Biochemist: The target is a PorT family protein from Brachyspira: MKQIRKIILSASMLLMFSITAFAESGFEAILNVPFGASIGIPPKSMKDYFGTSEAGAGFDSGVSAQLGYMIQAGDITAVSILAEVGYAYDTVSFRAKFKDEAGGGSFLIASPIHSLQVGLLPKFNINGLSIGIGGGVKIPMAMSAYYQIEDNRYIANGKTDPVKFNMNDIKNIFKPQVIGYIKLTFDYSIFLSDFFAINAGVYLGYDFMPKTALYTGMFYENPKEETSGTFDVGVQIGLRFGPQPY

The starting nanobody, numbered sequentially like the target, is: EVQLLESGGGLVQPGGSLRLSCAASGFPFRFYNMSWVRQAPGKGPEWVSGILVLDMKKYYADSVKGRFTISRDNSKNTLYLQMNSLRAEDTAVYYCARENPFPRGKEDYFAYRGQGTLVTVSS

Computed backbone of the complex, before any changes:
């Protein structure tokens, strides 16, 4: 009795979605530009060295195409299944404060990363609102790293010359040479015609950084490779092409 | 342009002392970890000692602990190595090195070094 009822309910819901899905369905494309902050979660070795460690903040941006199909689900509801391909710019950064005989200061390590982003971004559309849950990979193509020291006692603030890494260098730095990501998006589309909209919203993401000794190697005689992560948050603006979900 | 000039090497008897100096220019010296590396004839380079920029913490190879002292003067852009109780096995060319804070491989760690100063410990 209970299993047959669950099967009938599931089949009924699937049939309802099938019947309505083709009325206003179609190809969907979004050209998207995010602007935000990357908030680094320091590796354990950095905390061990300084006694404390702090998230650093860096710039997060890029440009991507979100391409796929929107399936109309109801009068004002639709499901979009999108692939996302593009360029991602992320800054991994970590900060520590220190006190010594000189009075103290701060230490920042920063690493801008240029990546190819490839992922999936399913979205639920309710009128002009879109809620997305996505994920995929970022493949680092180029990156740099530098550190900056502020010392409270008469030492001028300084930044090291950035060290640059190409793809071949990065394979010896990141293990594996891939950054996993997940994200949430909340967008609103203002349709200017039947098939064109301005899309704007916010995103919240997390980057799963691979194992590396890059960020702690200057503090240890024998640095260990460790994972870390970045929390990404910001706004995004785009051009949306495709059917209206209402 | 990074420039490192070592000095203070020479001939000394076993048990003797030498003080090496390294004059640095062309980069913001106070923001870099510095080290001493030595190379005996016919052998590969050997790390001797390092000094961190942040807390001035000092590190030594086991072969030189208690005998050698690294120090730096950031106002003069100068790195020092005080070598005491010298032994025949300390005979090498000694190089001042600016540590690469972000090495791409083991050899990249010491890519910026001077021409070296010869230390000979002989009876």
């Amino acid at each position: 009795m209970k299993q047959i009822r669950k099967i009938i309910l599931s089949a009924s819901m699937l049939l309802m979605f099938s019947i309505t899905a083709f009325a206003e369905s179609g190809f969907e494309a979004i050209l998207n530009v995010p602007f935000g902050a990357s908030i680094g979660i320091p590796p354990k070795s950095m905390k061990d060295y300084f006694g404390t460690s702090e998230a650093g903040a860096g710039f997060d941006s890029g440009v991507s195409a979100q391409l796929g199909y929107m399936i109309q689900a109801g009068d004002i509801t639709a499901v979009s299944i999108l692939a996302e391909v593009g360029y991602a710019y992320d800054t991994v950064s970590f900060r520590a404060k220190f006190k010594d005989e000189a009075g103290g200061g701060s230490f920042l390590i920063a690493s801008p990363i240029h990546s190819l982003q490839v992922g999936l971004l399913p979205k639920f559309n309710i009128n002009g609102l879109s809620i997305g849950i996505g994920g995929g990979v970022k493949i680092p193509m180029a990156m740099s790293a530098y550190y900056q020291i502020e010392d409270n006692r008469y030492i001028a603030n300084g930044k090291t010359d950035p060290v640059k890494f190409n793809m071949n260098d990065i394979k010896n730095i990141f293990k594996p040479q891939v950054i996993g990501y997940i994200k949430l998006t909340f967008d609103y589309s203002i349709f200017l015609s039947d098939f064109f909209a301005i899309n704007a919203g916010v995103y919240l993401g997390y980057d799963f950084m691979p194992k590396t000794a890059l960020y702690t190697g200057m503090f240890y005689e024998n640095p260990k490779e460790e994972t870390s992560g970045t929390f990404d948050v910001g706004v995004q603006i785009g051009l949306r092409f495709g059917p209206q979900p209402y | 342009e990074v420039q490192l000039l070592e000095s203070g090497g020479g001939l000394v008897q076993p048990g003797g002392s030498l003080r090496l100096s390294c004059a640095a220019s062309g980069f913001p010296f106070r923001f870099y970890n510095m080290s001493w590396v030595r190379q005996a004839p016919g052998k590969g380079p050997e790390w001797v000692s390092g000094i961190l920029v942040l807390d001035m913490k000092k590190y030594y190879a086991d072969s030189v602990k208690g005998r050698f002292t690294i120090s730096r003067d950031n106002s003069k852009n100068t790195l020092y190595l005080q070598m005491n109780s010298l032994r025949a096995e300390d005979t090498a060319v000694y190089y001042c090195a600016r540590e690469n804070p972000f090495p791409r491989g083991k050899e990249d760690y010491f890519a910026y070094r001077g021409q070296g100063t010869l230390v000979t410990v002989s009876s």

Structural biologist: All structures and outcomes here are computed predictions, untested by experiment.

Biochemist: What do R30K and Y32F do in the binder's CDR1?

Structural biologist: They are predicted to impair binding. R30 has no stable contact, but Y32 rests against target T160 and hydrogen-bonds to the backbone of D161. Removing its hydroxyl may matter, though the variant cannot be placed reliably.

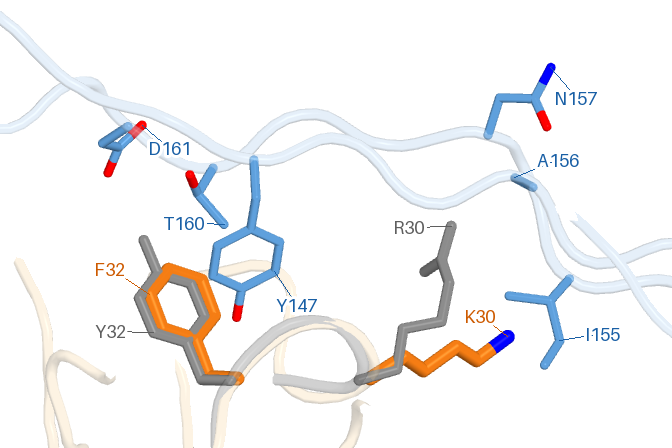
R30K and Y32F overlaid on the earlier pose near target T160 and D161, with old side chains gray, new ones orange and target residues blue. Each close-up shows one of several predicted models, with close polar atoms joined by dashes; a bond that most other predictions lack is treated as absent in the text.

Biochemist: And N33A, also in CDR1?

Structural biologist: Predicted binding is about the same, so the start remains the running best. Alanine loses a hydrogen bond to the backbone of target M218, but new contacts, including binder F102 against that methionine, may compensate.

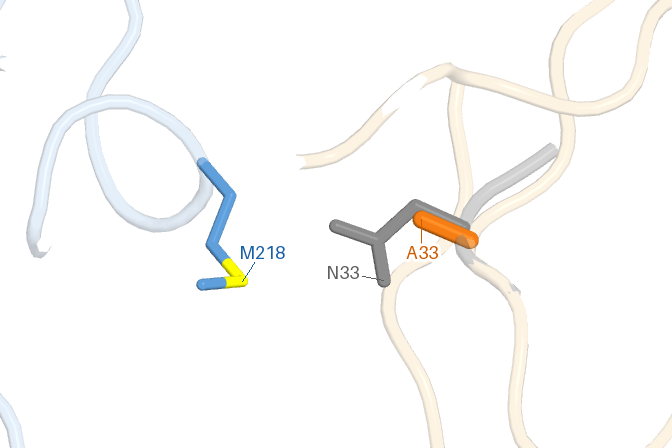
N33A beside target M218.

Biochemist: What about Y59R in CDR2?

Structural biologist: It is predicted to improve binding and becomes the running best. Tyrosine only grazes target F219 and E221, and arginine finds no steady partner. Elsewhere, binder R98 gains a salt bridge to target D161 while binder L54 and D55 lose contacts, leaving the cause unclear.

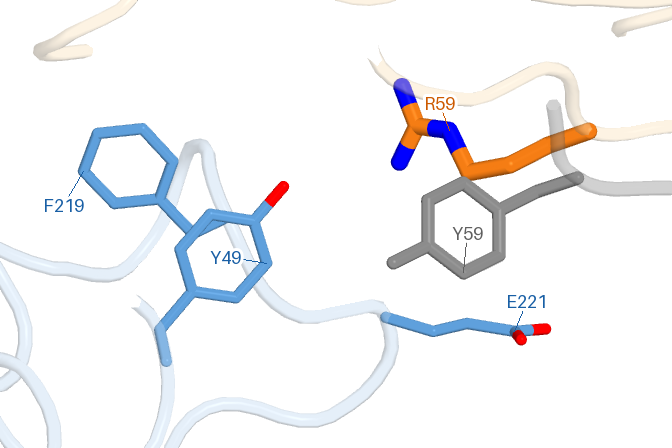
Y59R with target Y49, F219 and E221.

Biochemist: How does N33E fare with K57I in CDR2?

Structural biologist: The pair is predicted to impair binding severely, and no dependable pose emerges. Beforehand, N33 bonds to target M218 and K57 brushes target Y49. Since alanine is tolerated at 33, glutamate's size or charge, or K57I, seems a likelier cause than losing that bond.

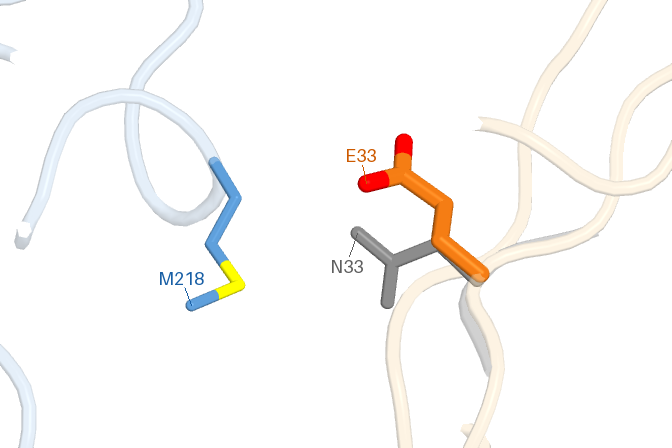
N33E beside target M218.

Biochemist: And R98Y with F102W in CDR3?

Structural biologist: Predicted binding is greatly impaired, with no trustworthy placement. Tyrosine cannot keep R98's salt bridge to target D161. Tryptophan may also overfill F102's largely hydrophobic pocket, formed by target I109, A145, Y146, Y147, V163, F165 and L214.

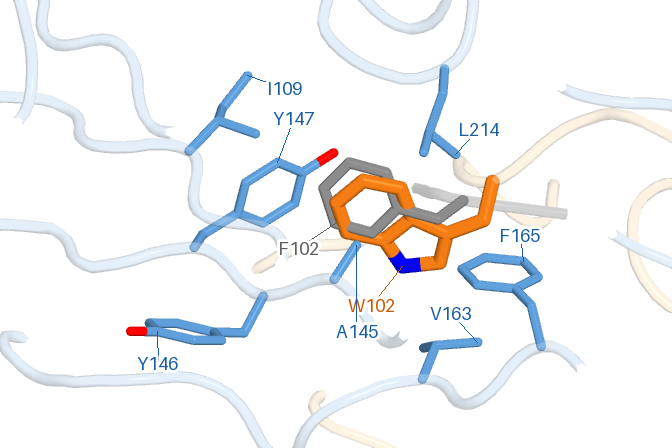
F102W among target I109, Y147, V163, F165 and L214.

Biochemist: What happens with F31I in CDR1 and L52I in CDR2?

Structural biologist: They are predicted to improve binding, and both carry forward. I31 keeps the backbone hydrogen bond to target Y147 and the packing against I149 and G158, adding K159 and T160. Residue 52 trades glancing contacts with target Y49 and M218 for packing against F219. Either branched side chain may fit more snugly.

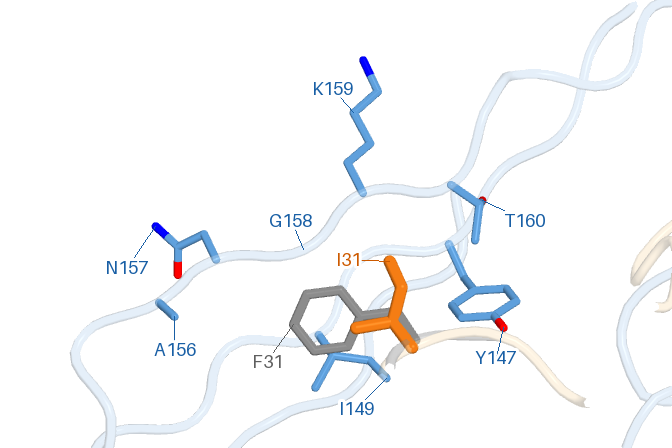
F31I with target Y147, I149, G158, K159 and T160.

Biochemist: What about Y32H with R104H in CDR3?

Structural biologist: This step is predicted to impair binding. H32 still meets target T160 but loses the bond to D161. H104 gives up arginine's packing against target F165 and D169 for faint contacts, including N172 and I173. Binder R98 also loses its salt bridge, so several losses could contribute.

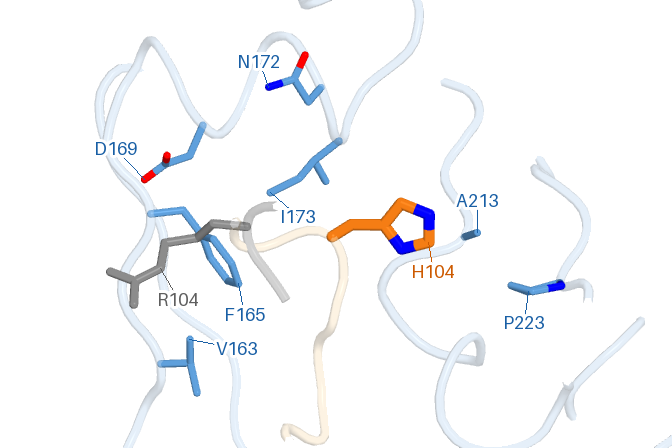
R104H with target F165, D169, N172 and I173.

Biochemist: And F102L alone?

Structural biologist: It is predicted to impair binding sharply. The variant has no reliable pose, but leucine is probably too small to replace a ring spanning target I109, Y147, F165 and their neighbours. Hydrophobicity alone seems insufficient.

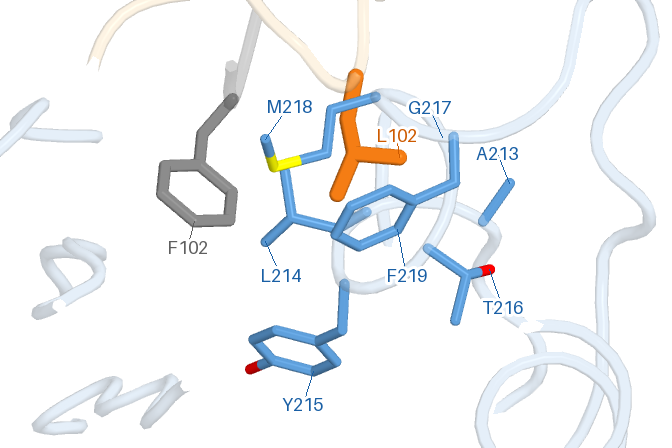
F102L overlaid on the earlier pose near target L214, Y215 and M218.

Biochemist: How about R59Y with N100F in CDR3?

Structural biologist: Modelled binding is heavily impaired, and the placement is uncertain. In the running best, R59 now hydrogen-bonds to the backbone of target F219 and lies against Y220 and E221, while N100 skims target V163. Losing arginine's reach or adding bulk at 100 could be responsible.

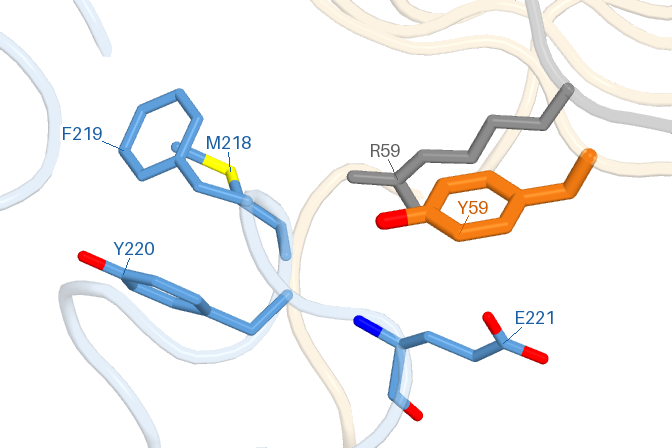
R59Y with target F219, Y220 and E221.

Biochemist: And I31L with N100W?

Structural biologist: These are also predicted to impair binding greatly, without a credible pose. Leucine may disturb I31's fit against target I149 and G158 to T160. This step and the previous one both put an aromatic at 100, suggesting crowding, but neither isolates it.

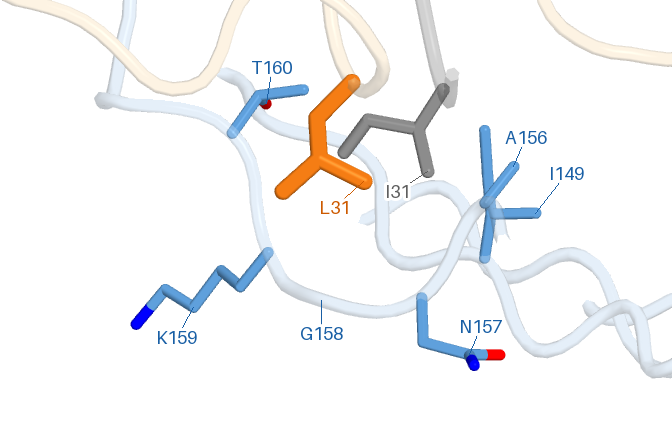
I31L with target I149, G158, K159 and T160.

Biochemist: What do F102I and R104L do together?

Structural biologist: They are predicted to impair binding severely. Of the whole pocket, I102 retains only target L214. L104 meets target F165 and I173 but leaves D169, and binder I31 loses its backbone bond to target Y147. The emptied pocket plausibly explains much of this.

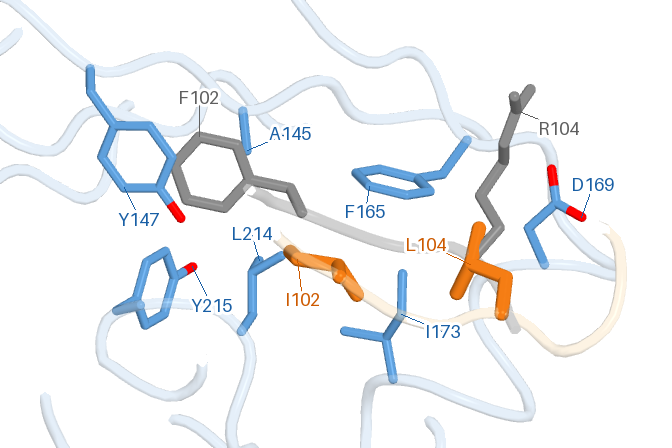
F102I and R104L with target Y147, F165, D169, I173 and L214.

Biochemist: And P28Q in CDR1?

Structural biologist: It is predicted to improve binding and joins the running best. Proline just reaches target K159, and glutamine only brushes N157, G158 and K159. Such light contacts explain little, though removing proline might let the loop settle better.

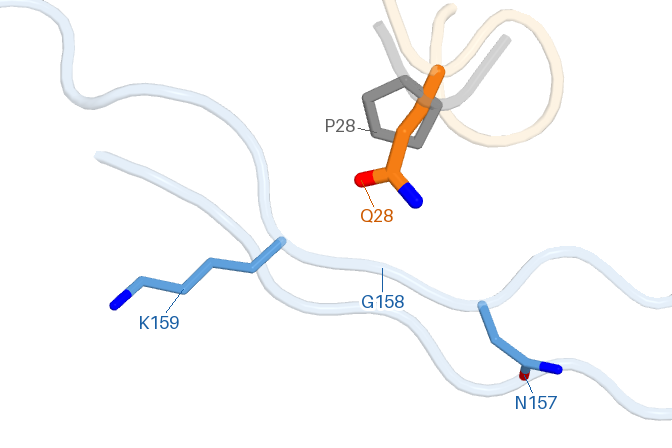
P28Q near target N157, G158 and K159.

Biochemist: What about P101H in CDR3?

Structural biologist: Predicted binding is strongly impaired. Histidine keeps proline's packing against target Y147 and M218 and even adds a hydrogen bond to Y147, so contacts do not explain it. Proline's rigidity may shape the loop that presents binder F102.

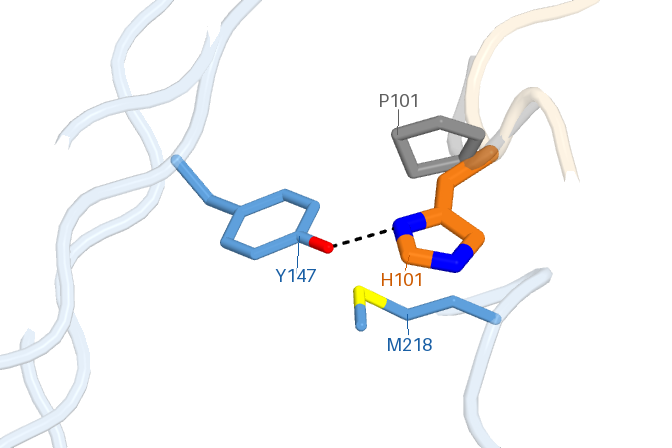
P101H with target Y147 and M218.

Biochemist: How does R104L fare by itself?

Structural biologist: It is predicted to impair binding. The side chain shifts from target V163, F165 and D169 to I173, A213 and L214. Arginine's long stem and positive tip probably suit that hydrophobic and acidic patch better. The larger drop alongside F102I suggests that substitution adds its own cost, although the backgrounds differ at 28.

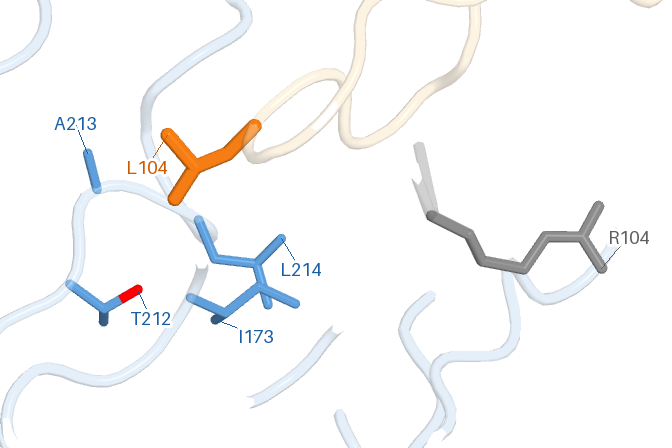
R104L near target I173, A213 and L214, with the old binder overlaid on the new pose.

Biochemist: And Y32D?

Structural biologist: It is predicted to impair binding greatly. Tyrosine's packing against target T160 dwindles to marginal contacts with T160 and Y147, and binder N33 loses its bond to target M218. Aspartate offers less surface and may be repelled by target D161.

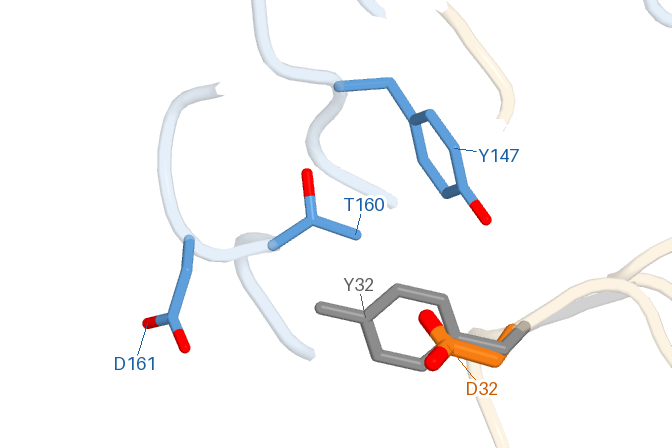
Y32D with target Y147, T160 and D161.

Biochemist: What about I31F with D55G in CDR2?

Structural biologist: Together they are predicted to impair binding sharply. F31 keeps its backbone bond to target Y147 but exchanges K159 and T160 for N157. Glycine loses D55's hydrogen bond to target Y49 and may loosen CDR2. The two effects cannot be separated.

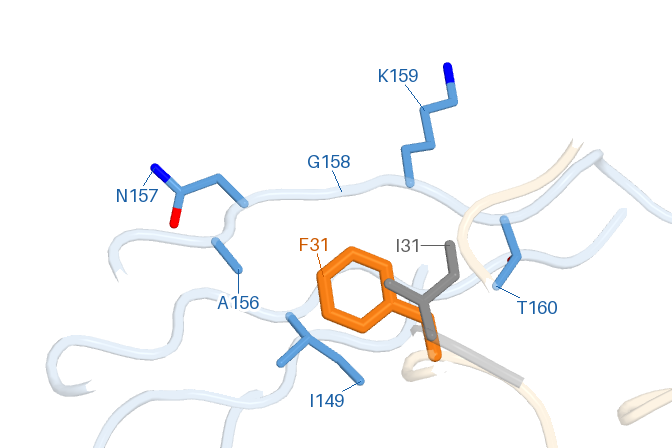
I31F with target I149, N157, K159 and T160.

Biochemist: Which design is best overall?

Structural biologist: The one carrying P28Q, F31I, L52I and Y59R. Its predicted binding is far better than the start's, with moderate confidence in the interface: EVQLLESGGGLVQPGGSLRLSCAASGFQFRIYNMSWVRQAPGKGPEWVSGIIVLDMKKRYADSVKGRFTISRDNSKNTLYLQMNSLRAEDTAVYYCARENPFPRGKEDYFAYRGQGTLVTVSS

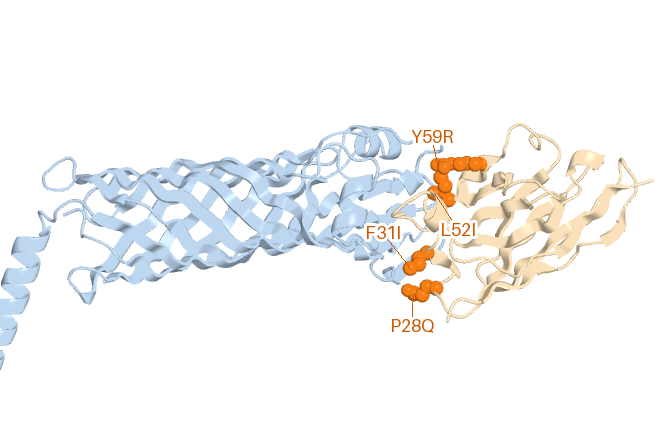
The final complex, target pale blue and binder pale orange, with side chains that differ from the start as orange spheres.

Biochemist: So what does this target want from a binder?

Structural biologist: In CDR3, the predictions favor phenylalanine at 102 for the pocket around target Y147 and F165, proline at 101, and arginine at 104 beside target D169. In CDR1, they favor glutamine over proline at 28, isoleucine at 31 with its backbone bonded to target Y147, and tyrosine at 32 against target T160, while 33 tolerates alanine. In CDR2, hydrophobic I52 and L54 meet the target's aromatic patch around F219, with D55 and R59 supplying hydrogen bonds. The two isoleucines are favored as a pair.

The predictions argue against smaller aliphatic residues at 102, histidine at 101, leucine at 104 and aspartate at 32. Tryptophan at 102, aromatics at 100, glutamate at 33 and glycine at 55 also look risky, though that evidence comes only from paired substitutions.